Mutating a minibinder against an oomycete YTH domain protein

The target is a YTH domain-containing protein from Oomycota, and the sequence used here may be just one domain of it: MAPSNGKLSLTKNGKKRRRPKLAPRYTDAASDAHVLDPRSIAMNAENEPLLHDVFTTSTCRCFILKSFSDANLHKSLKYGIWSSTYAHNMQLDQIFKSDLSSVRPVLFFFSVCDTRHFSGIARMTSSVRTDAKFALWEKPKYEGVFHVEWLLVKDVPNHALTGIKMSNTPSKKSITSCRDCEEVLYDEASEFISIFTKFPHRTSAWDDYNHFDRLQTQLEAKRSLRASDPTDVSTYLTPIEPV

Its binding site spans helices, strands and loops. The starting design is a helical minibinder of 94 residues: MEEVEELLSKAFAVYREYRRERWELIRKIRENPNRKENMEAFRKFSEKYSKKFDKLLKEAEEIGDPEQAEIGRTLVNFFKRQSLGALLFILEQQ

Structure prediction before any mutation:
């Protein structure tokens, strides 16, 4: 009889349904033998100075964004778009449209839920279009869409960042415990960017990009989606009915 | 390897040029109240860079190793797709 200290742990109700998938992208135990994706190396090297310039020459507003899945992160990399809940979209839209938005960039620190790492840094580059939704989100089915420009794409584990405490929260919680669309104040954002850029590059969302791209192609074939230009996001935007 | 690395280097050079000219276009559009002129400037900018990225996509198709060709294609498409997003906001304000 194994009791267990972790008795709660295993009661597998037989619910584990393992899907054949590629190996998890990030592992803390990964050795130095991991082969880096050349897209990730070149992109990060090119964009680190740009991010530094943007952050140091303006008063940025910074927010945590949480992705439901790596599949949604792939779509953001592929199409340069994002979306969240209606309330979060409206909050971000208002900030972007303010008189200060031309001199106050909006930056996003992305993490995929349940992965224990952050996946990259992007910048908001459009207002929110509220009359459409992007058809290929895995879920939730968000309405509205806005554009982002990805600056850095690499995985940085939560344990490298957990020491950053959010001074704008009552409990001073770790930045790694934030929810979607929580604002990160300047000092904490500066610390995040410093740790993020200095952390050694090991894995990134580019590592499984081709996997999710093939899954998208299969999904499109099953749904008979016609994409005359598969690089054009407009083929995948569907209108939101007004009434 | 060397083929895809050369393509990536070209793609970043085009993307760097694109980013610089995009900021200049943003500044010009904000300073110019003439919507017609701004739309034409946007169209010319978009056409110029669409052509440059499409040329790079053709070069990626010529890479012999299919895996390297796919790496090149995906990065060039990544840049191409990010190229258009920022300008939509500016034109919406007019």
């Amino acid at each position: 009889m194994a009791p267990s200290n972790g008795k709660l742990s295993l009661t597998k109700n037989g619910k584990k349904r393992r899907r054949p998938k590629l190996a998890p992208r990030y592992t803390d135990a990964a050795s130095d033998a991991h082969v880096l994706d050349p897209r990730s190396i070149a992109m990060n090297a090119e964009n680190e100075p740009l991010l530094h310039d943007v952050f140091t020459t303006s008063t940025c507003r910074c927010f945590i964004l949480k992705s439901f899945s790596d599949a949604n992160l792939h779509k953001s990399l592929k199409y340069g778009i994002w979306s969240s809940t209606y309330a979060h979209n409206m909050q971000l839209d208002q900030i972007f449209k303010s008189d200060l938005s031309s001199v106050r960039p909006v930056l996003f620190f992305f993490s995929v839920c349940d992965t224990r790492h952050f996946s990259g840094i992007a910048r908001m580059t459009s207002s929110v279009r509220t009359d459409a939704k992007f058809a290929l989100w895995e879920k939730p089915k968000y309405e509205g869409v806005f554009h982002v420009e990805w600056l850095l794409v690499k995985d940085v584990p939560n344990h490298a960042l957990t020491g950053i405490k959010m001074s704008n929260t009552p409990s001073k919680k770790s930045i790694t415990s934030c929810r979607d669309c929580e604002e990160v104040l300047y000092d904490e954002a500066s610390e995040f960017i410093s740790i993020f850029t200095k952390f050694p590059h090991r894995t990134s969302a580019w590592d499984d990009y081709n996997h999710f791209d093939r899954l998208q192609t299969q999904l499109e074939a099953k749904r008979s989606l016609r994409a005359s230009d598969p690089t054009d996001v407009s083929t995948y935007l569907t209108p939101i009915e007004p009434v | 390897m060397e083929e895809v690395e050369e393509l990536l280097s070209k793609a970043f050079a085009v993307y760097r040029e694109y980013r610089r000219e995009r900021w200049e276009l943003i500044r010009k559009i904000r300073e110019n109240p003439n919507r017609k002129e701004n739309m034409e400037a946007f169209r010319k900018f978009s056409e110029k860079y669409s052509k440059k990225f499409d040329k790079l996509l053709k070069e990626a198709e010529e890479i012999g190793d299919p895996e390297q060709a796919e790496i090149g294609r995906t990065l060039v498409n990544f840049f191409k797709r990010q190229s258009l997003g920022a300008l939509l906001f500016i034109l919406e304000q007019q």

All structures and binding effects described here are computed predictions, with no laboratory measurement behind them.

Binder helix 1 lays L8 and F12 against target P38, A42 and M43, while its R16, R19 and R22 form salt bridges with target E46 or E149. Binder helix 3 runs from target R39 and W206 to the target loop around S126. Each mutant is built on and compared with the best design so far, called the reference. Residues belong to the binder unless marked as the target's.

Introduced into the binder, Q82E and F89H give a predicted affinity that is severely compromised. In the reference, Q82 rests against target E149 and hydrogen bonds to the backbone of target W150, while F89 touches target F96 and S126. The mutant cannot be placed reliably. A new acid beside target E149 may be repelled, but this pair does not separate the two effects. Both mutations are dropped.

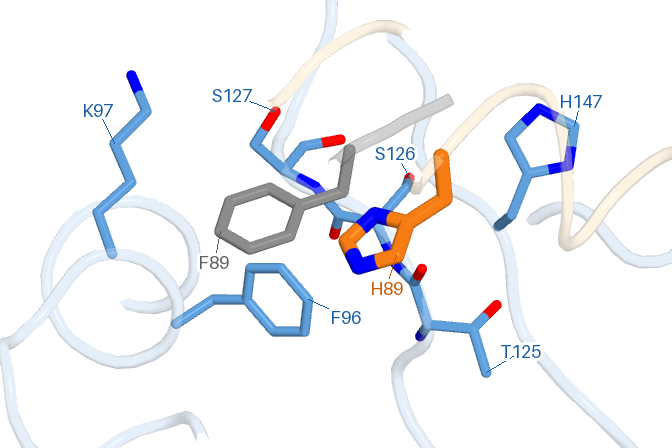
F89H laid onto the reference pose near target F96, S126 and H147, with the old side chain gray, the new one orange and target residues blue. Only one of the repeated predictions is pictured each time, with dashes for its possible hydrogen bonds; some don't hold up in repeat predictions, and the text doesn't count them.

If you make F12K and G85K, predicted binding goes down sharply, so the reference stands. F12 covers target A42, M43 and E46, and G85 only grazes target H147. The mutant has no dependable binding geometry. Plausibly, lysine replaces the aromatic surface poorly, or a long side chain cannot fit where glycine sat.

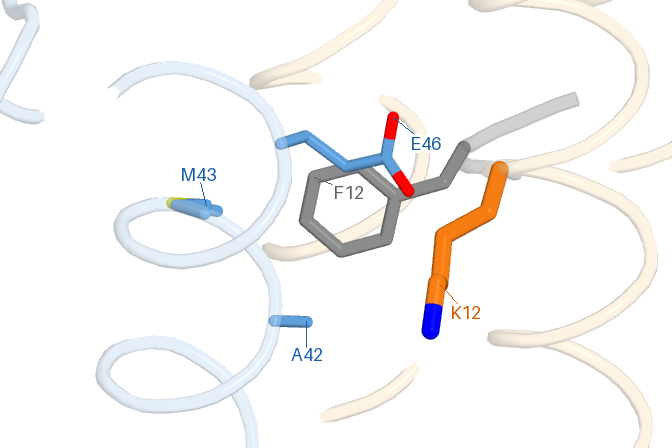
F12K beside target A42, M43 and E46.

As for E70L and A86H, the binder is predicted to end up binding about as well as before. L70 removes a negative charge near target D213 but merely brushes target N210, and H86 leans on target T125 just as alanine does. Easing that repulsion and adding bulk seem to offer little together, and neither mutation is kept.

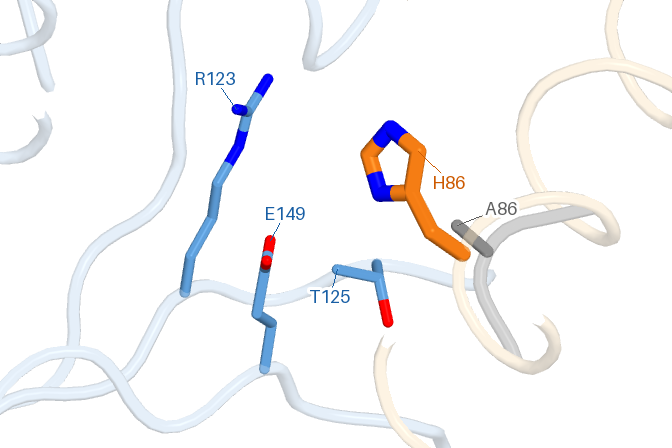
A86H beside target R123, T125 and E149.

Introduced together, N77T and F89H leave the modelled affinity conserved. T77 keeps the contact with target T231. H89 stays on target S126 while trading target F96 for target R129, and Q93 gains a hydrogen bond to target S127. The reference is unchanged, but tolerance of F89H here points to Q82E as the likelier problem in the first mutant.

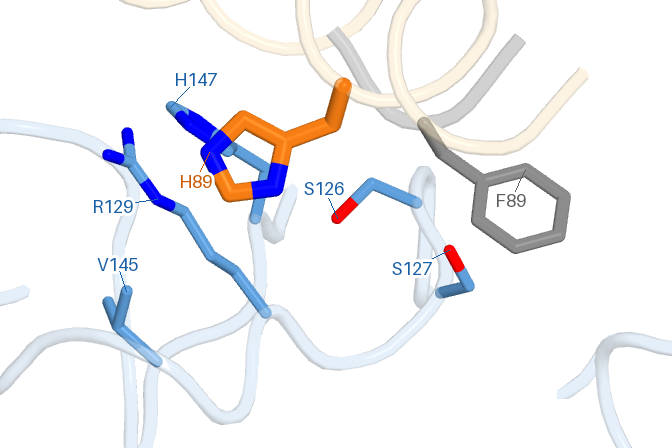
F89H near target S126, R129 and H147, with the old binder laid onto the new pose.

If you make L75N and R81K, expected binding falls steeply, and the mutant is discarded. L75 sits against target R39 and W206. R81 lies along target Y79 and hydrogen bonds to the backbones of target K78 and T231. No trustworthy pose emerges for the mutant. Asparagine gives up nonpolar surface and lysine lacks arginine's broad hydrogen-bonding head, so either could contribute.

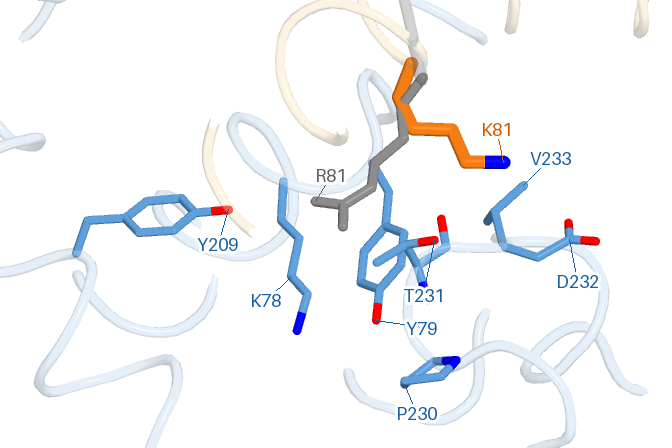
R81K among target K78, Y79, Y209 and T231.

As for L75I, predicted binding ends up about where it was. Isoleucine meets the same target residues, R39 and W206, suggesting that this spot accepts a differently branched hydrophobic side chain of the same size. The reference keeps leucine.

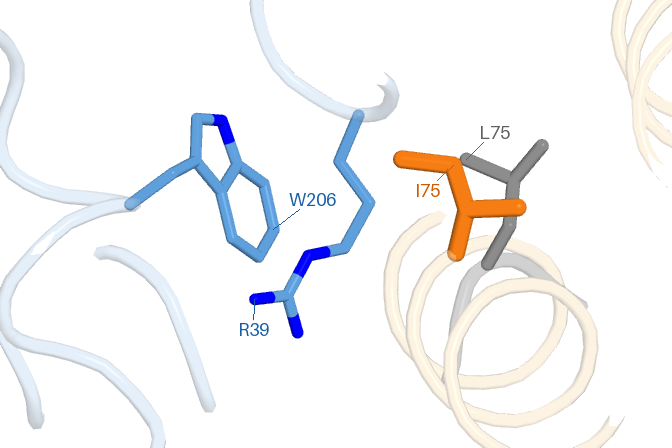
L75I beside target R39 and W206.

Introduced alone, Q93E gives an improved predicted affinity. Neither side chain makes a stable target contact from this position at the end of helix 3, so the contacts do not explain the gain. A longer-range effect of the added charge is possible. This mutant becomes the reference.

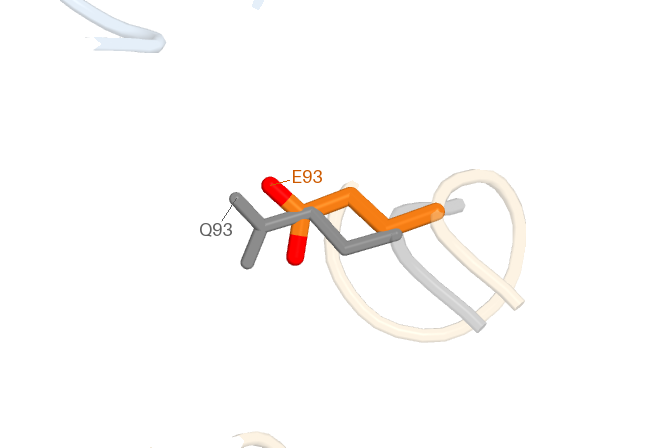
Q93E, with no target residue near enough to be drawn.

If you make F78V and A86E, modelled binding goes up greatly. F78 reaches target M43, L77, W150 and W206, whereas the smaller valine sits against target W206 and Y209. Where alanine simply touches target T125, E86 adds a hydrogen bond to it, along with packing and a backbone hydrogen bond to target H147.

Between the two positions, Q82 leaves target E149 and W150 for target G80 and the backbone of target L77. Helix 3 may settle better with less bulk at 78 and a polar group at 86, though the credit cannot be divided here. Both mutations enter the reference.

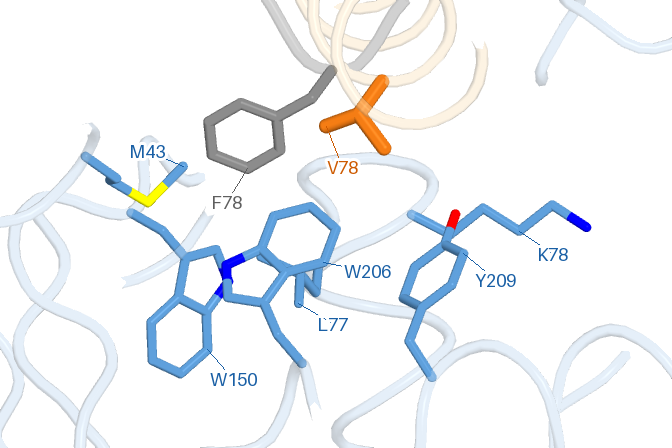
F78V among target M43, L77, W150, W206 and Y209.

As for R19S and L75K, the binder ends up with far worse predicted binding, and neither is kept. R19 forms a salt bridge with target E149, hydrogen bonds to target N47 and touches target L50. Serine is probably too short to do the same, while K75 would bring a positive charge to leucine's place beside target R39. These remain inferences, since the mutant's placement is uncertain.

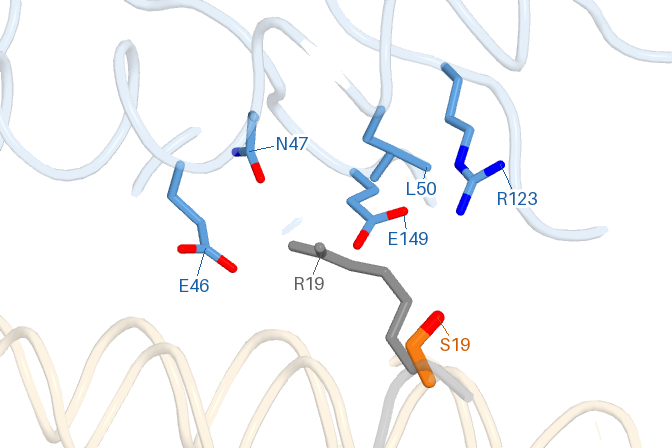
R19S laid onto the reference pose near target N47, L50 and E149.

Introduced into the binder, T74Q and F89Y compromise the computed affinity. Q74 retains threonine's contact with target Y209 and adds hydrogen bonds to target R39 and N210. However, F89 by now nestles among target I81, S126, R129, V145, F146, H147 and L237, while Y89 lies against target K97 and L100 instead. The pose shifts, and V78 loses target W206 and Y209. The extra hydroxyl may suit that partly nonpolar pocket poorly. The reference stays.

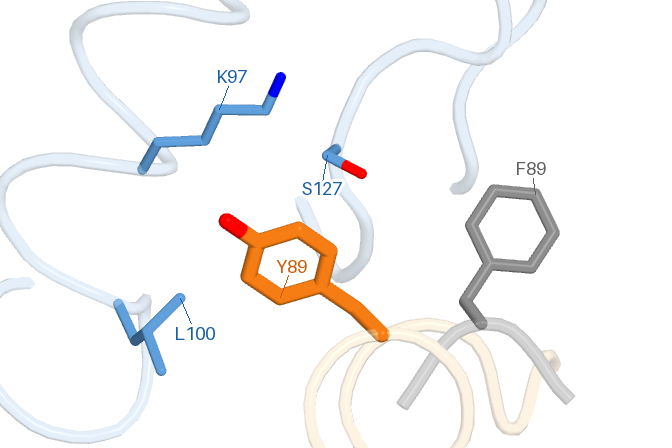
F89Y near target K97, L100 and S127, with the old binder laid onto the new pose.

If you make F12L and R19E, predicted binding drops a long way. L12 keeps target E46 but loses target A42 and M43. E19 gains a salt bridge with target R123, yet faces arginine's former partner, target E149, with a like charge. The binder shifts, and L8, Y15 and R16 also lose interactions. The smaller side chain and reversed charge together appear to loosen helix 1, and the mutant is set aside.

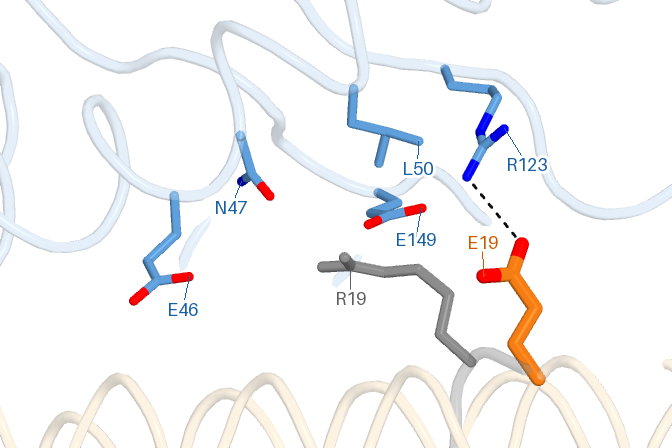
R19E among target E46, N47, R123 and E149.

As for R81A and E86A, the binder is expected to bind about as well as before. A81 gives up hydrogen bonds to target Y209 and the target K78 backbone but still touches target Y79 and T231. A86 loses target T125 while keeping the backbone hydrogen bond to target H147. A new salt bridge from K80 to target D229 may compensate, as may R19 and R22 no longer crowding target R123. The reference retains R81 and E86.

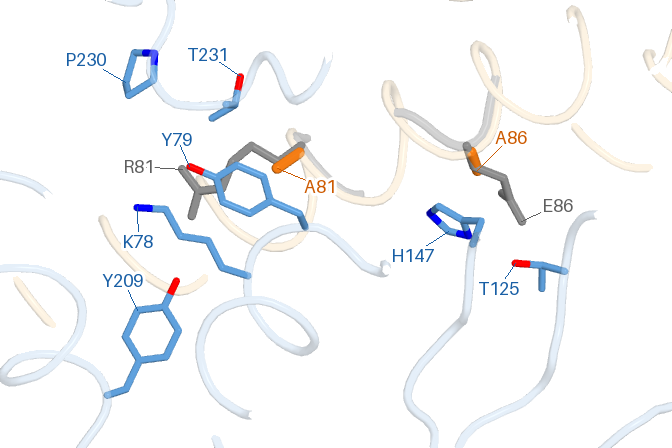
R81A and E86A with target K78, Y79, T125, H147 and T231.

Introduced as a pair, R30K and E92D give a predicted affinity that is conserved. R30 only skims target S102 and V103, and lysine makes no lasting contact. D92 gains a salt bridge with target R129 but, like glutamate, remains near the negative target D131, and K80 loses its contact with target T231. Both swaps preserve charge, which may be why they matter little. Neither is carried forward.

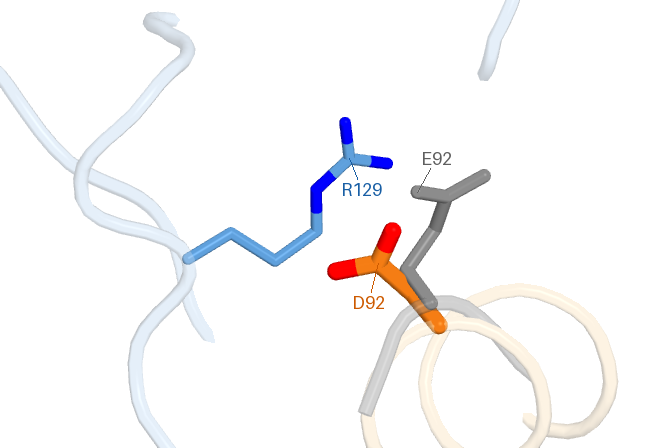
E92D beside target R129.

If you make I71Q and T74Q, computed binding goes up. Q71 lies against target P38 and R39 as isoleucine does, while Q74 keeps target Y209 and adds hydrogen bonds to target R39 and N210. L84 also gains target T231 and D232, although Q82 loses contacts. The longer reach of glutamine at 74 is a plausible cause, though it is not tested alone. Its presence here also makes F89Y the stronger suspect in the earlier pairing. This mutant becomes the reference.

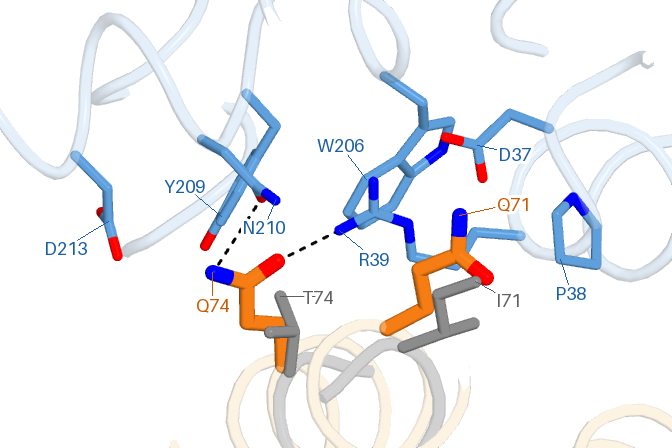
I71Q and T74Q near target P38, R39, Y209 and N210.

As for E86A on its own, the binder ends up binding worse in the prediction. Alanine still touches target H147 but loses the backbone hydrogen bond there and the contact with target T125. Gains elsewhere, including a hydrogen bond from R81 to the target P230 backbone, apparently fall short. E86 therefore helps in this reference and stays. Since E86A was tolerated alongside R81A, when the backbone bond survived, its cost seems to depend on context.

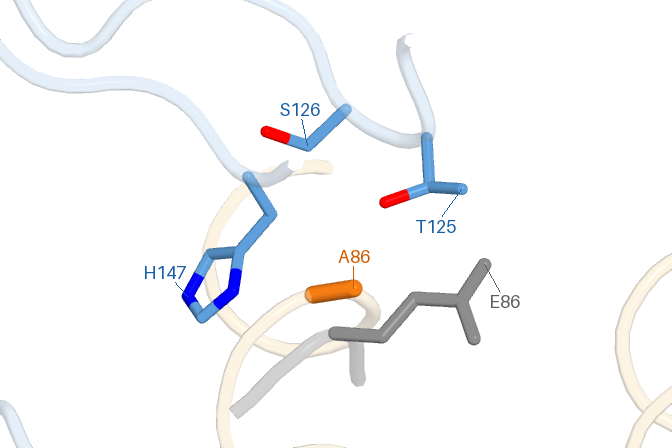
E86A beside target T125, S126 and H147.

Introduced into the binder, Y15L and V78F weaken the predicted affinity. Leucine cannot make tyrosine's hydrogen bond to target E149 and finds no stable contact. F78 presses against target M43, L77 and W206, where valine now makes only glancing contacts, but L8 and Q71 both lose target R39. The missing hydrogen bond, the restored bulk or both could be responsible, and neither mutation is kept.

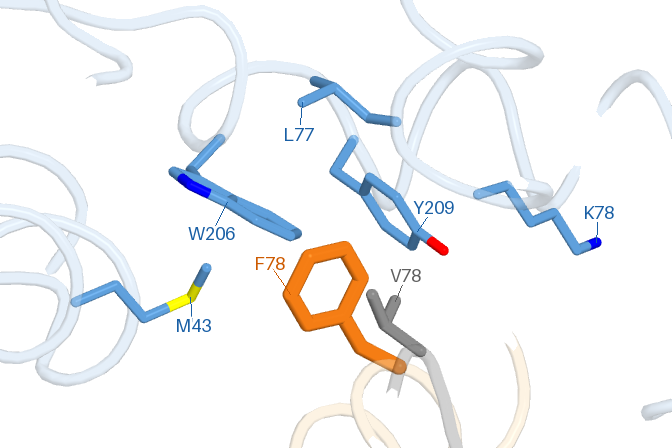
V78F among target M43, L77, W206 and Y209.

The best design overall carries I71Q, T74Q, F78V, A86E and Q93E. Its interface is modelled with confidence, and it is predicted to bind far better than the starting design. Its sequence is: MEEVEELLSKAFAVYREYRRERWELIRKIRENPNRKENMEAFRKFSEKYSKKFDKLLKEAEEIGDPEQAEQGRQLVNVFKRQSLGELLFILEEQ

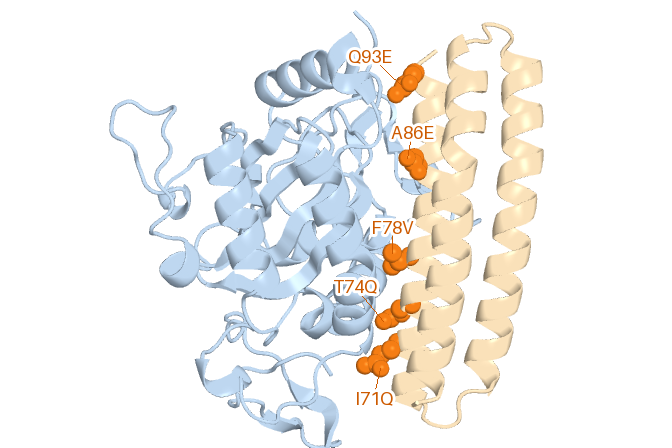
The final complex, with the target pale blue, the binder pale orange and side chains that differ from the start as orange spheres.

On helix 1, the predictions favor keeping the original side chains: aromatic F12 over target A42 and M43, positive R16 at target E46, and Y15, R19 and R22 offering a hydrogen bond and positive charges to target E149. Mutants altering 12, 15 or 19 all fare worse, although each carries a second mutation.

On helix 3, they favor glutamines at 71 and 74 around target R39, leucine or isoleucine at 75 against target W206, and the combination of a small valine at 78 with glutamate at 86 beside target T125 and H147. Phenylalanine at 89 fills the pocket by target F146. Glutamate is preferred to glutamine at 93, and in the final model it hydrogen bonds to target S127. R81 is well connected but appears replaceable in at least one setting.

With the caution that paired mutations share the blame, the predictions argue against acids at 19 or 82 near target E149, lysine at 12 or 85, polar or charged side chains at 75, and tyrosine at 89.